Tuning a minibinder against a Coriobacteriaceae SIS domain-containing protein

The target is an SIS domain-containing protein from Coriobacteriaceae.

Target sequence: MERMEGLYQNTLAETQELLDPTQLDHATKLIANARQVDIYTGSHNLYPAGMFRDRLFSAGKSATCHDNIEPQVCTALASGPDHVAIAISYSGLAPNLKDILPILSSRHVPVIVIGTPHCARIHPGFAAYLTVSDHESMTHRITQFASHIAVQYVLDSLYSSYFAKDYARCSEFLEHSFPYARLPGLK

Starting binder: MSEKHFQKKIQMLANILSVITNVLAASREKSPLHAFYRAEALVLIDDFEREFGPSEMVKKLRRLAQR

In silico complex, binder last:
């Protein structure tokens, strides 16, 4: 029972220690300079990735996060050097990323990876690497929850870092867009 | 800046931005919770300014929080 709370706390603390400010700053610059942010992830991380996409939209940055492999492949095939890709892979071996990463490489898309230290070792040459804890030795059934929290922490950190870098444009876009975003009625 | 200080700044900013999203949504929808979220956001921004000093970003955050 209390092992789950300890796993969450350890996973988050380890992720805080692993998250390199230099890599976070570099990832932030890649997002700021890109025309579009394309997020590629497996099903476990679609919710935190979707929240991050929506936050980028609210700040005026174009972003995609498709939940199926076919739209992901199409997005990658349509991307280029003025995009930035964010690949989220706790294990480093997600099947959809095996198809996506070679396409991104061939199209010269800078790739930010959010993944474990093991994932970093097997995928050298990415533009930036945002490291999460791989606290999986205790119970594998809890790892998915732990990876979700670690990814959420990293994405929250990345968004606030991006906002801080481009705060004038982000804040102005929020100020101008919020009256139009959703209308409660027909009229 | 130390790693611990940097992490605190990024996380305090993340909290502010989350509450600002609620302020803007509540303002847009004319929610009775708008005043509550506005007060929450301003407290967090004051705490951030006390910790990290005044800045142009803080001024813009306050402007957003008051919409």
């Amino acid at each position: 029972m209390e092992r789950m709370e300890g796993l969450y706390q350890n996973t988050l603390a380890e992720t805080q220690e692993l998250l390199d400010p230099t890599q976070l700053d570099h990832a932030t610059k890649l997002i700021a300079n890109a025309r579009q942010v394309d997020i590629y992830t497996g099903s476990h991380n679609l919710y935190p990735a979707g929240m991050f996409r929506d936050r980028l939209f609210s700040a005026g940055k174009s972003a995609t996060c498709h939940d199926n492999i076919e739209p992901q492949v199409c997005t990658a095939l349509a991307s280029g050097p003025d995009h930035v890709a964010i690949a989220i892979s706790y294990s480093g071996l997600a099947p959809n990323l095996k198809d996506i990463l070679p396409i991104l490489s061939s199209r010269h898309v800078p790739v930010i990876v959010i993944g474990t230290p093991h994932c970093a070792r097997i995928h050298p040459g990415f533009a930036a690497y945002l490291t999460v804890s791989d606290h999986e030795s205790m119970t594998h059934r809890i790892t998915q929850f732990a990876s979700h929290i670690a990814v959420q922490y990293v994405l929250d950190s990345l968004y606030s870092s991006y906002f801080a870098k481009d705060y004038a444009r982000c804040s102005e876009f929020l100020e101008h867009s919020f009256p139009y975003a959703r209308l409660p009625g027909l009229k | 800046m130390s790693e611990k200080h940097f992490q605190k700044k990024i996380q305090m900013l993340a909290n502010i931005l989350s509450v600002i999203t609620n302020v803007l949504a509540a303002s847009r929808e004319k929610s009775p919770l708008h005043a509550f979220y506005r007060a929450e956001a301003l407290v967090l921004i004051d705490d951030f300014e006390r910790e990290f000093g005044p800045s142009e970003m803080v001024k813009k955050l306050r402007r957003l929080a008051q919409r």

All structures and outcomes here are computed predictions, not laboratory measurements.

Q: The starting design is the first baseline. Its Gln11 lies against target Tyr153 and hydrogen bonds to Ser157. Does Gln11 to Met reduce the binder's predicted affinity?

A: Yes, predicted affinity seems to decrease sharply, and the variant has no reliable bound pose. Methionine is similar in length but lacks the amide, so the hydrogen bond probably matters.

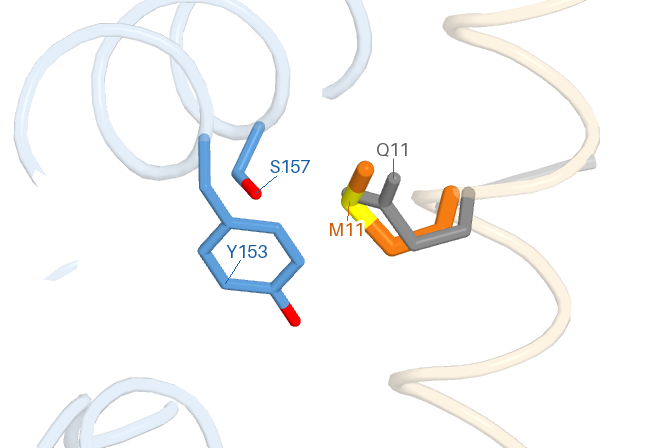
Gln11 to Met beside target Tyr153 and Ser157, with the old side chain gray, the new one orange and target residues blue. Here and below, any dashes link polar atoms that lie close in one sampled model; the text follows the consensus of the predictions, so the two can differ.

Q: In the binder's first helix, Glu3 touches target Pro21, while Phe6 rests on target Pro21 and Leu24. What happens to modelled affinity when Glu3 to Gln and Phe6 to Val are introduced together?

A: Modelled affinity falls steeply, and the binder cannot be placed with confidence. Valine may be too short to cover the nonpolar patch beneath the phenylalanine ring, though this step does not separate the mutations.

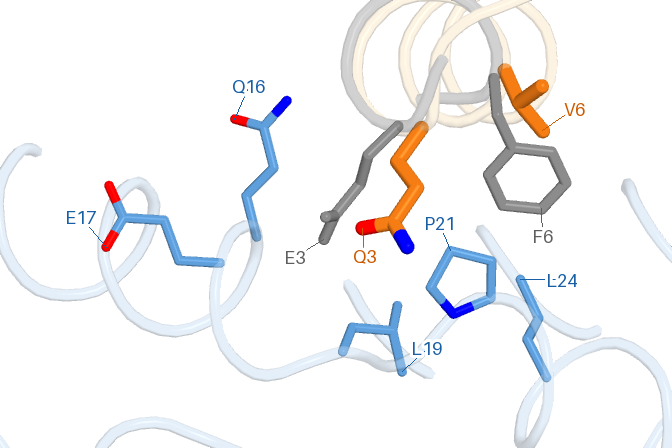
Glu3 to Gln and Phe6 to Val, with target Gln16, Glu17, Leu19, Pro21 and Leu24.

Q: Farther along that helix, Arg28 contacts target Phe178 and Ala181. Is Arg28 to Tyr expected to increase affinity?

A: No; a decrease is expected, and the pose becomes uncertain. A rigid ring may suit this spot less well than a long, flexible, positively charged side chain.

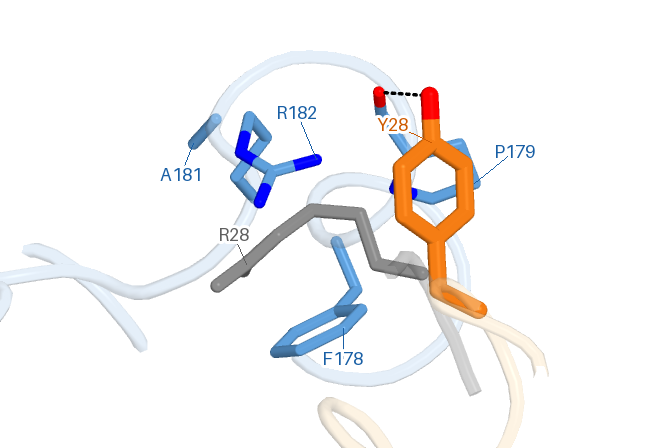
Arg28 to Tyr, with target Phe178, Pro179, Ala181 and Arg182.

Q: Binder Ala14 only grazes target Asp156 and Ser160. Is the Ala14 to His variant predicted to bind more strongly than the baseline?

A: No, it is predicted to be weaker. No dependable pose emerges, but light contact need not mean spare room: histidine may crowd the helix's approach to the target.

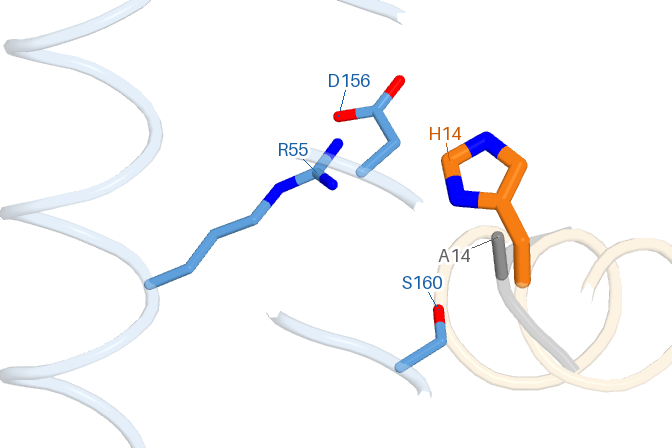
Ala14 to His, with target Arg55, Asp156 and Ser160.

Q: Met57, in the binder's third helix, sits against target Ala164 and Tyr167. Does Met57 to Tyr give better computed affinity than the baseline has?

A: No, computed affinity is much poorer, with no convincing bound arrangement. Methionine can presumably bend to fit a space that the broader, stiffer tyrosine cannot.

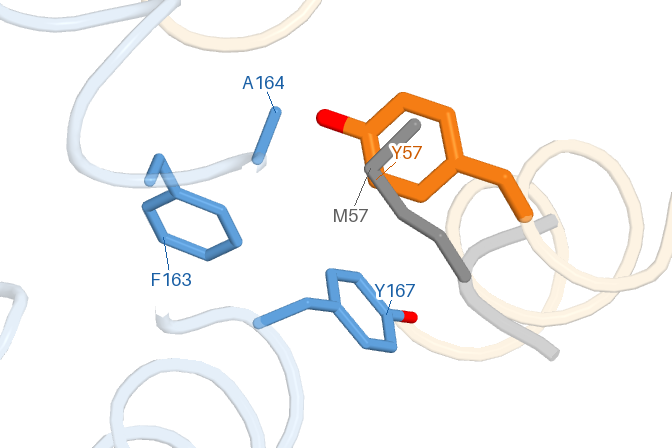
Met57 to Tyr, with target Phe163, Ala164 and Tyr167.

Q: Binder Leu24 makes hydrophobic contact with target Leu174 and Phe178. Does Leu24 to Met reduce predicted affinity?

A: No, predicted affinity seems steady. Methionine keeps those partners and also reaches target Leu183, apparently doing much the same nonpolar job. The baseline keeps leucine.

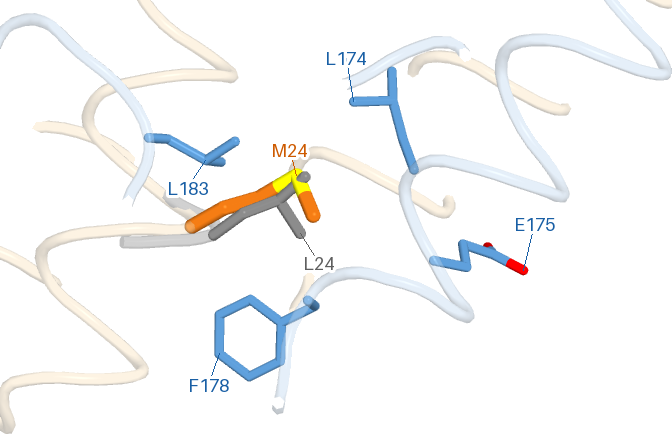
Binder Leu24 to Met, with target Leu174, Glu175, Phe178 and Leu183.

Q: Near that same patch, binder Leu64 meets target Ser171 and Glu175. What happens to modelled affinity when Leu24 to Phe and Leu64 to His both enter the binder?

A: Modelled affinity falls a long way, leaving no trustworthy pose. The phenylalanine could be too bulky, or the polar histidine could spoil leucine's packing; this step alone cannot say which.

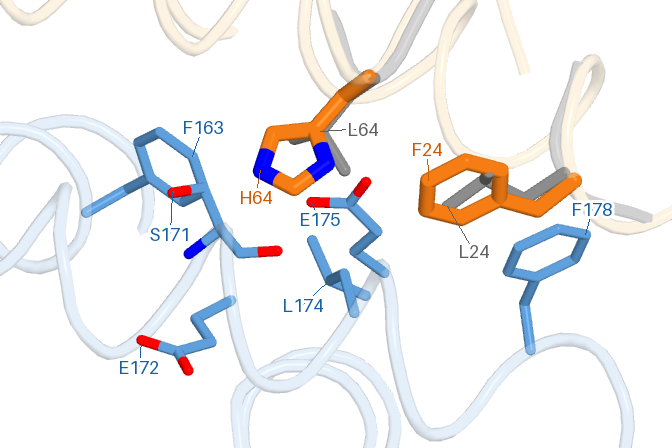
Binder Leu24 to Phe and Leu64 to His, overlaid on the earlier design's pose, with target Phe163, Ser171, Leu174, Glu175 and Phe178.

Q: Thr21, in the binder's first helix, has no consistent contact with the target. Is Thr21 to Glu expected to increase affinity?

A: Yes, an increase is expected. The longer, negatively charged side chain reaches target Arg55 and forms a salt bridge. That likely outweighs the contacts lost between binder Leu17 and target Ser160, and between binder Arg67 and target Glu175. Glu21 joins the baseline.

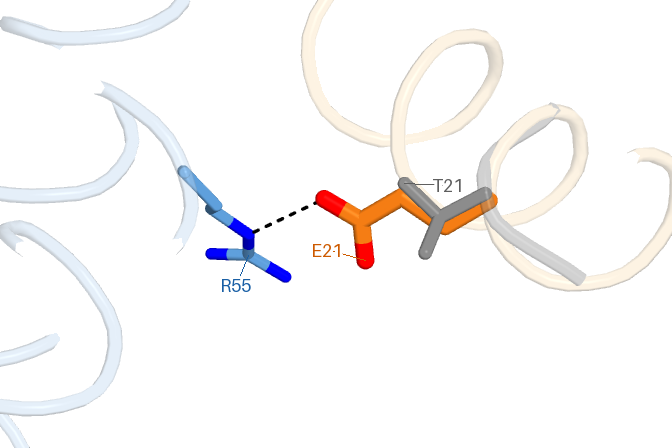
Thr21 to Glu, with target Arg55.

Q: In this baseline, binder Leu24 leans on target Phe178, and binder Glu56 on target Tyr167. Is the variant with Leu24 to Ala and Glu56 to Trp a stronger predicted binder?

A: No, it is predicted to be far weaker, and its placement is unresolved. Alanine probably gives up useful hydrophobic surface, while tryptophan may crowd the target's tyrosine. Either or both could be responsible.

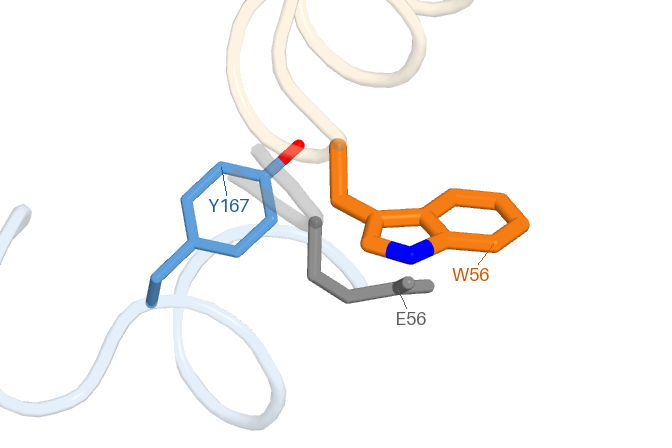
Glu56 to Trp, with target Tyr167.

Q: Binder Glu3 still touches target Pro21. Does Glu3 to Lys give better computed affinity than the baseline has?

A: Yes, computed affinity is better. Lysine keeps the proline contact and hydrogen bonds to the backbone of target Glu17 and Leu19. Its amino group can donate to carbonyl oxygens, as a carboxylate cannot, and its positive charge may also suit the acidic Glu17. Elsewhere, binder Leu24 reaches target Leu183, and binder Arg28 trades packing against target Ala181 for a hydrogen bond to the Phe178 backbone. Lys3 is carried forward.

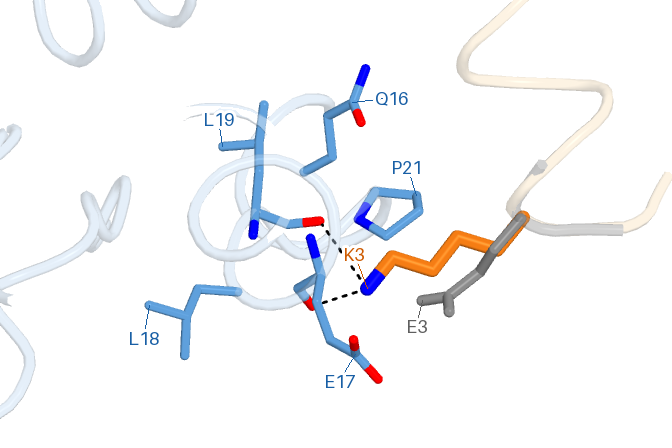
Glu3 to Lys, with target Gln16, Glu17, Leu18, Leu19 and Pro21.

Q: Binder Leu24 now contacts target Phe178 and Leu183. Does Leu24 to Phe, on its own, reduce predicted affinity?

A: No, predicted affinity seems unchanged, so leucine stays. The ring keeps target Phe178 and exchanges Leu183 for Leu174, suggesting that various large nonpolar side chains fit. This points to Leu64 to His as the likelier problem in the earlier pair, although the baseline has since changed.

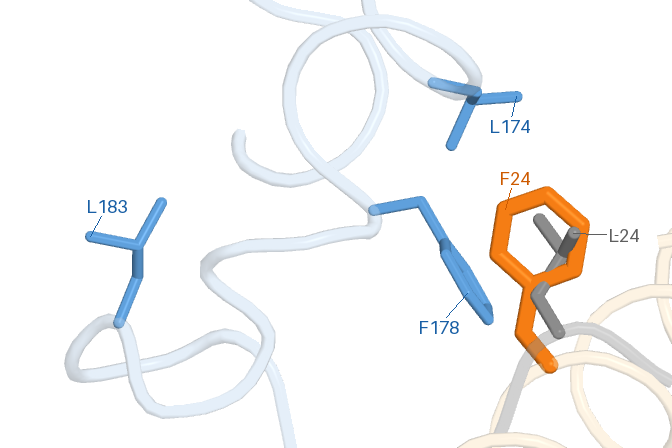
Binder Leu24 to Phe, with target Leu174, Phe178 and Leu183.

Q: Binder Ile10 nestles against target Ser157 and Ser161, with a backbone hydrogen bond to Ser160. Binder Arg28 touches target Phe178 and Pro179 and hydrogen bonds to the backbone of Phe178 and Ala181. What happens to modelled affinity with Ile10 to Tyr and Arg28 to Leu?

A: Modelled affinity falls sharply. Tyr10 keeps the backbone bond, but its packing shifts from target Ser157 to Ser160. Leu28 still touches target Phe178 but loses arginine's hydrogen bonds, and binder Glu21 no longer lies against target Arg55. Extra bulk at position 10 and missing donors at 28 are both plausible causes.

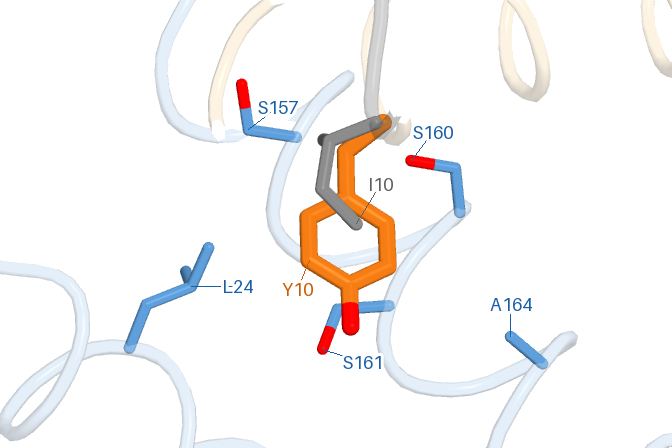
Ile10 to Tyr, with target Leu24, Ser157, Ser160, Ser161 and Ala164.

Q: Binder Lys9 has no lasting target contact, while Arg67, at the binder's tail, touches target Phe178. Are Lys9 to Tyr and Arg67 to His together expected to increase affinity?

A: Yes, an increase is expected. His67 rests on target Glu175 as well as Phe178, whereas Tyr9 only brushes target Ala164. Binder Ile10 and Ser27 also gain packing with target Ser160 and Phe178, respectively. A snugger overall fit may explain the gain, but neither mutation can be credited alone. Both enter the baseline.

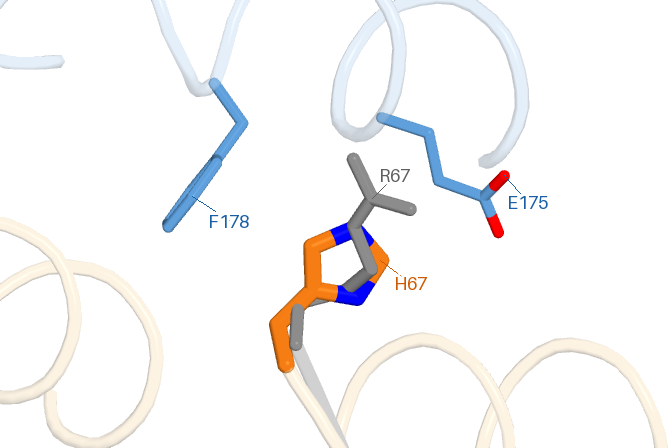
Arg67 to His, with target Glu175 and Phe178.

Q: Binder Glu56 lies alongside target Tyr167. Is the Glu56 to Asp variant predicted to be a stronger binder than the baseline?

A: No, it is predicted to be equivalent. The shorter acid keeps the contact and adds a hydrogen bond to the tyrosine, which perhaps only replaces one to water. Glu56 stays.

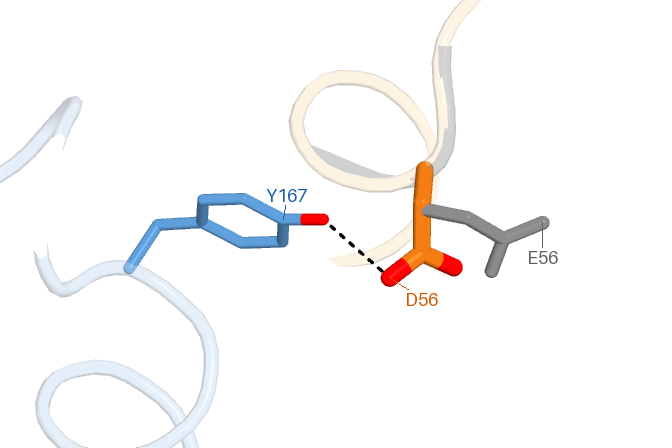
Glu56 to Asp, with target Tyr167.

Q: Binder Arg28 rests against target Phe178 and Ala181 and hydrogen bonds to their backbone. Does Arg28 to Lys give better computed affinity than the baseline has?

A: No, computed affinity is about equal, and arginine stays. Lysine keeps the bond to target Ala181 and touches Pro179, though it comes near the like charge of target Lys187. A flexible, positive hydrogen bond donor seems sufficient here, consistent with the poorer tyrosine and leucine variants.

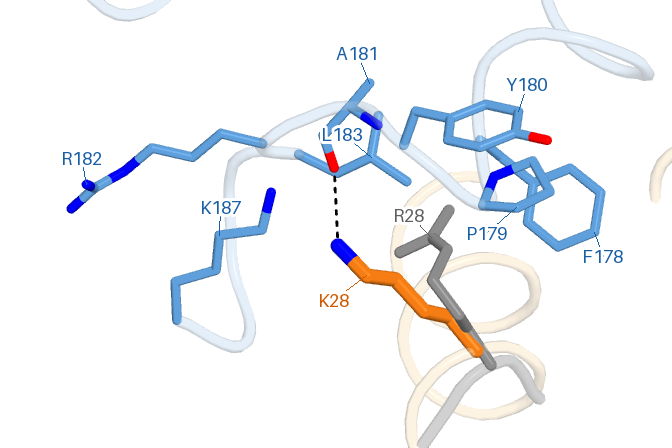
Arg28 to Lys, with target Phe178, Pro179, Ala181 and Lys187.

The best design overall carries Glu3 to Lys, Lys9 to Tyr, Thr21 to Glu and Arg67 to His, and is predicted to bind far better than the start.

Final binder: MSKKHFQKYIQMLANILSVIENVLAASREKSPLHAFYRAEALVLIDDFEREFGPSEMVKKLRRLAQH

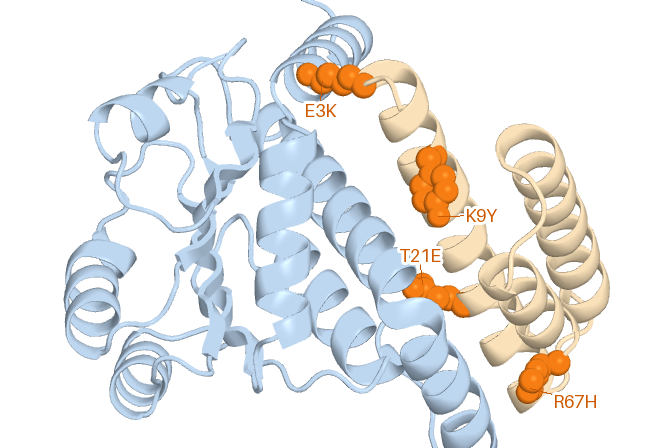
The final complex, with the target pale blue, the binder pale orange and side chains that differ from the start as orange spheres.

The predictions favor a binder whose first and third helices present well-fitted nonpolar side chains. Binder Phe6 covers target Pro21 and Leu24. Binder Ile10, Leu13, Leu17, Met57 and Leu61 line the target from Ser157 to Tyr167, and binder Leu64 meets target Ser171, Leu174 and Glu175. Binder position 24 accepts leucine, methionine or phenylalanine against target Phe178.

Around this core, they favor matched polar groups: lysine at 3 for the backbone of target Glu17 and Leu19, glutamate at 21 for target Arg55, arginine or lysine at 28 for the backbone around target Ala181, and either acid at 56 beside target Tyr167. Glutamine is preferred to methionine at 11, and binder Tyr9 and His67 are favored as a pair.

They disfavor histidine at binder position 14 and tyrosine at 28 or 57. Shrinking Phe6 or Leu24 of the binder, placing large rings at 10 or 56, and putting leucine at 28 or histidine at 64 also look risky, though that evidence comes only from paired mutations.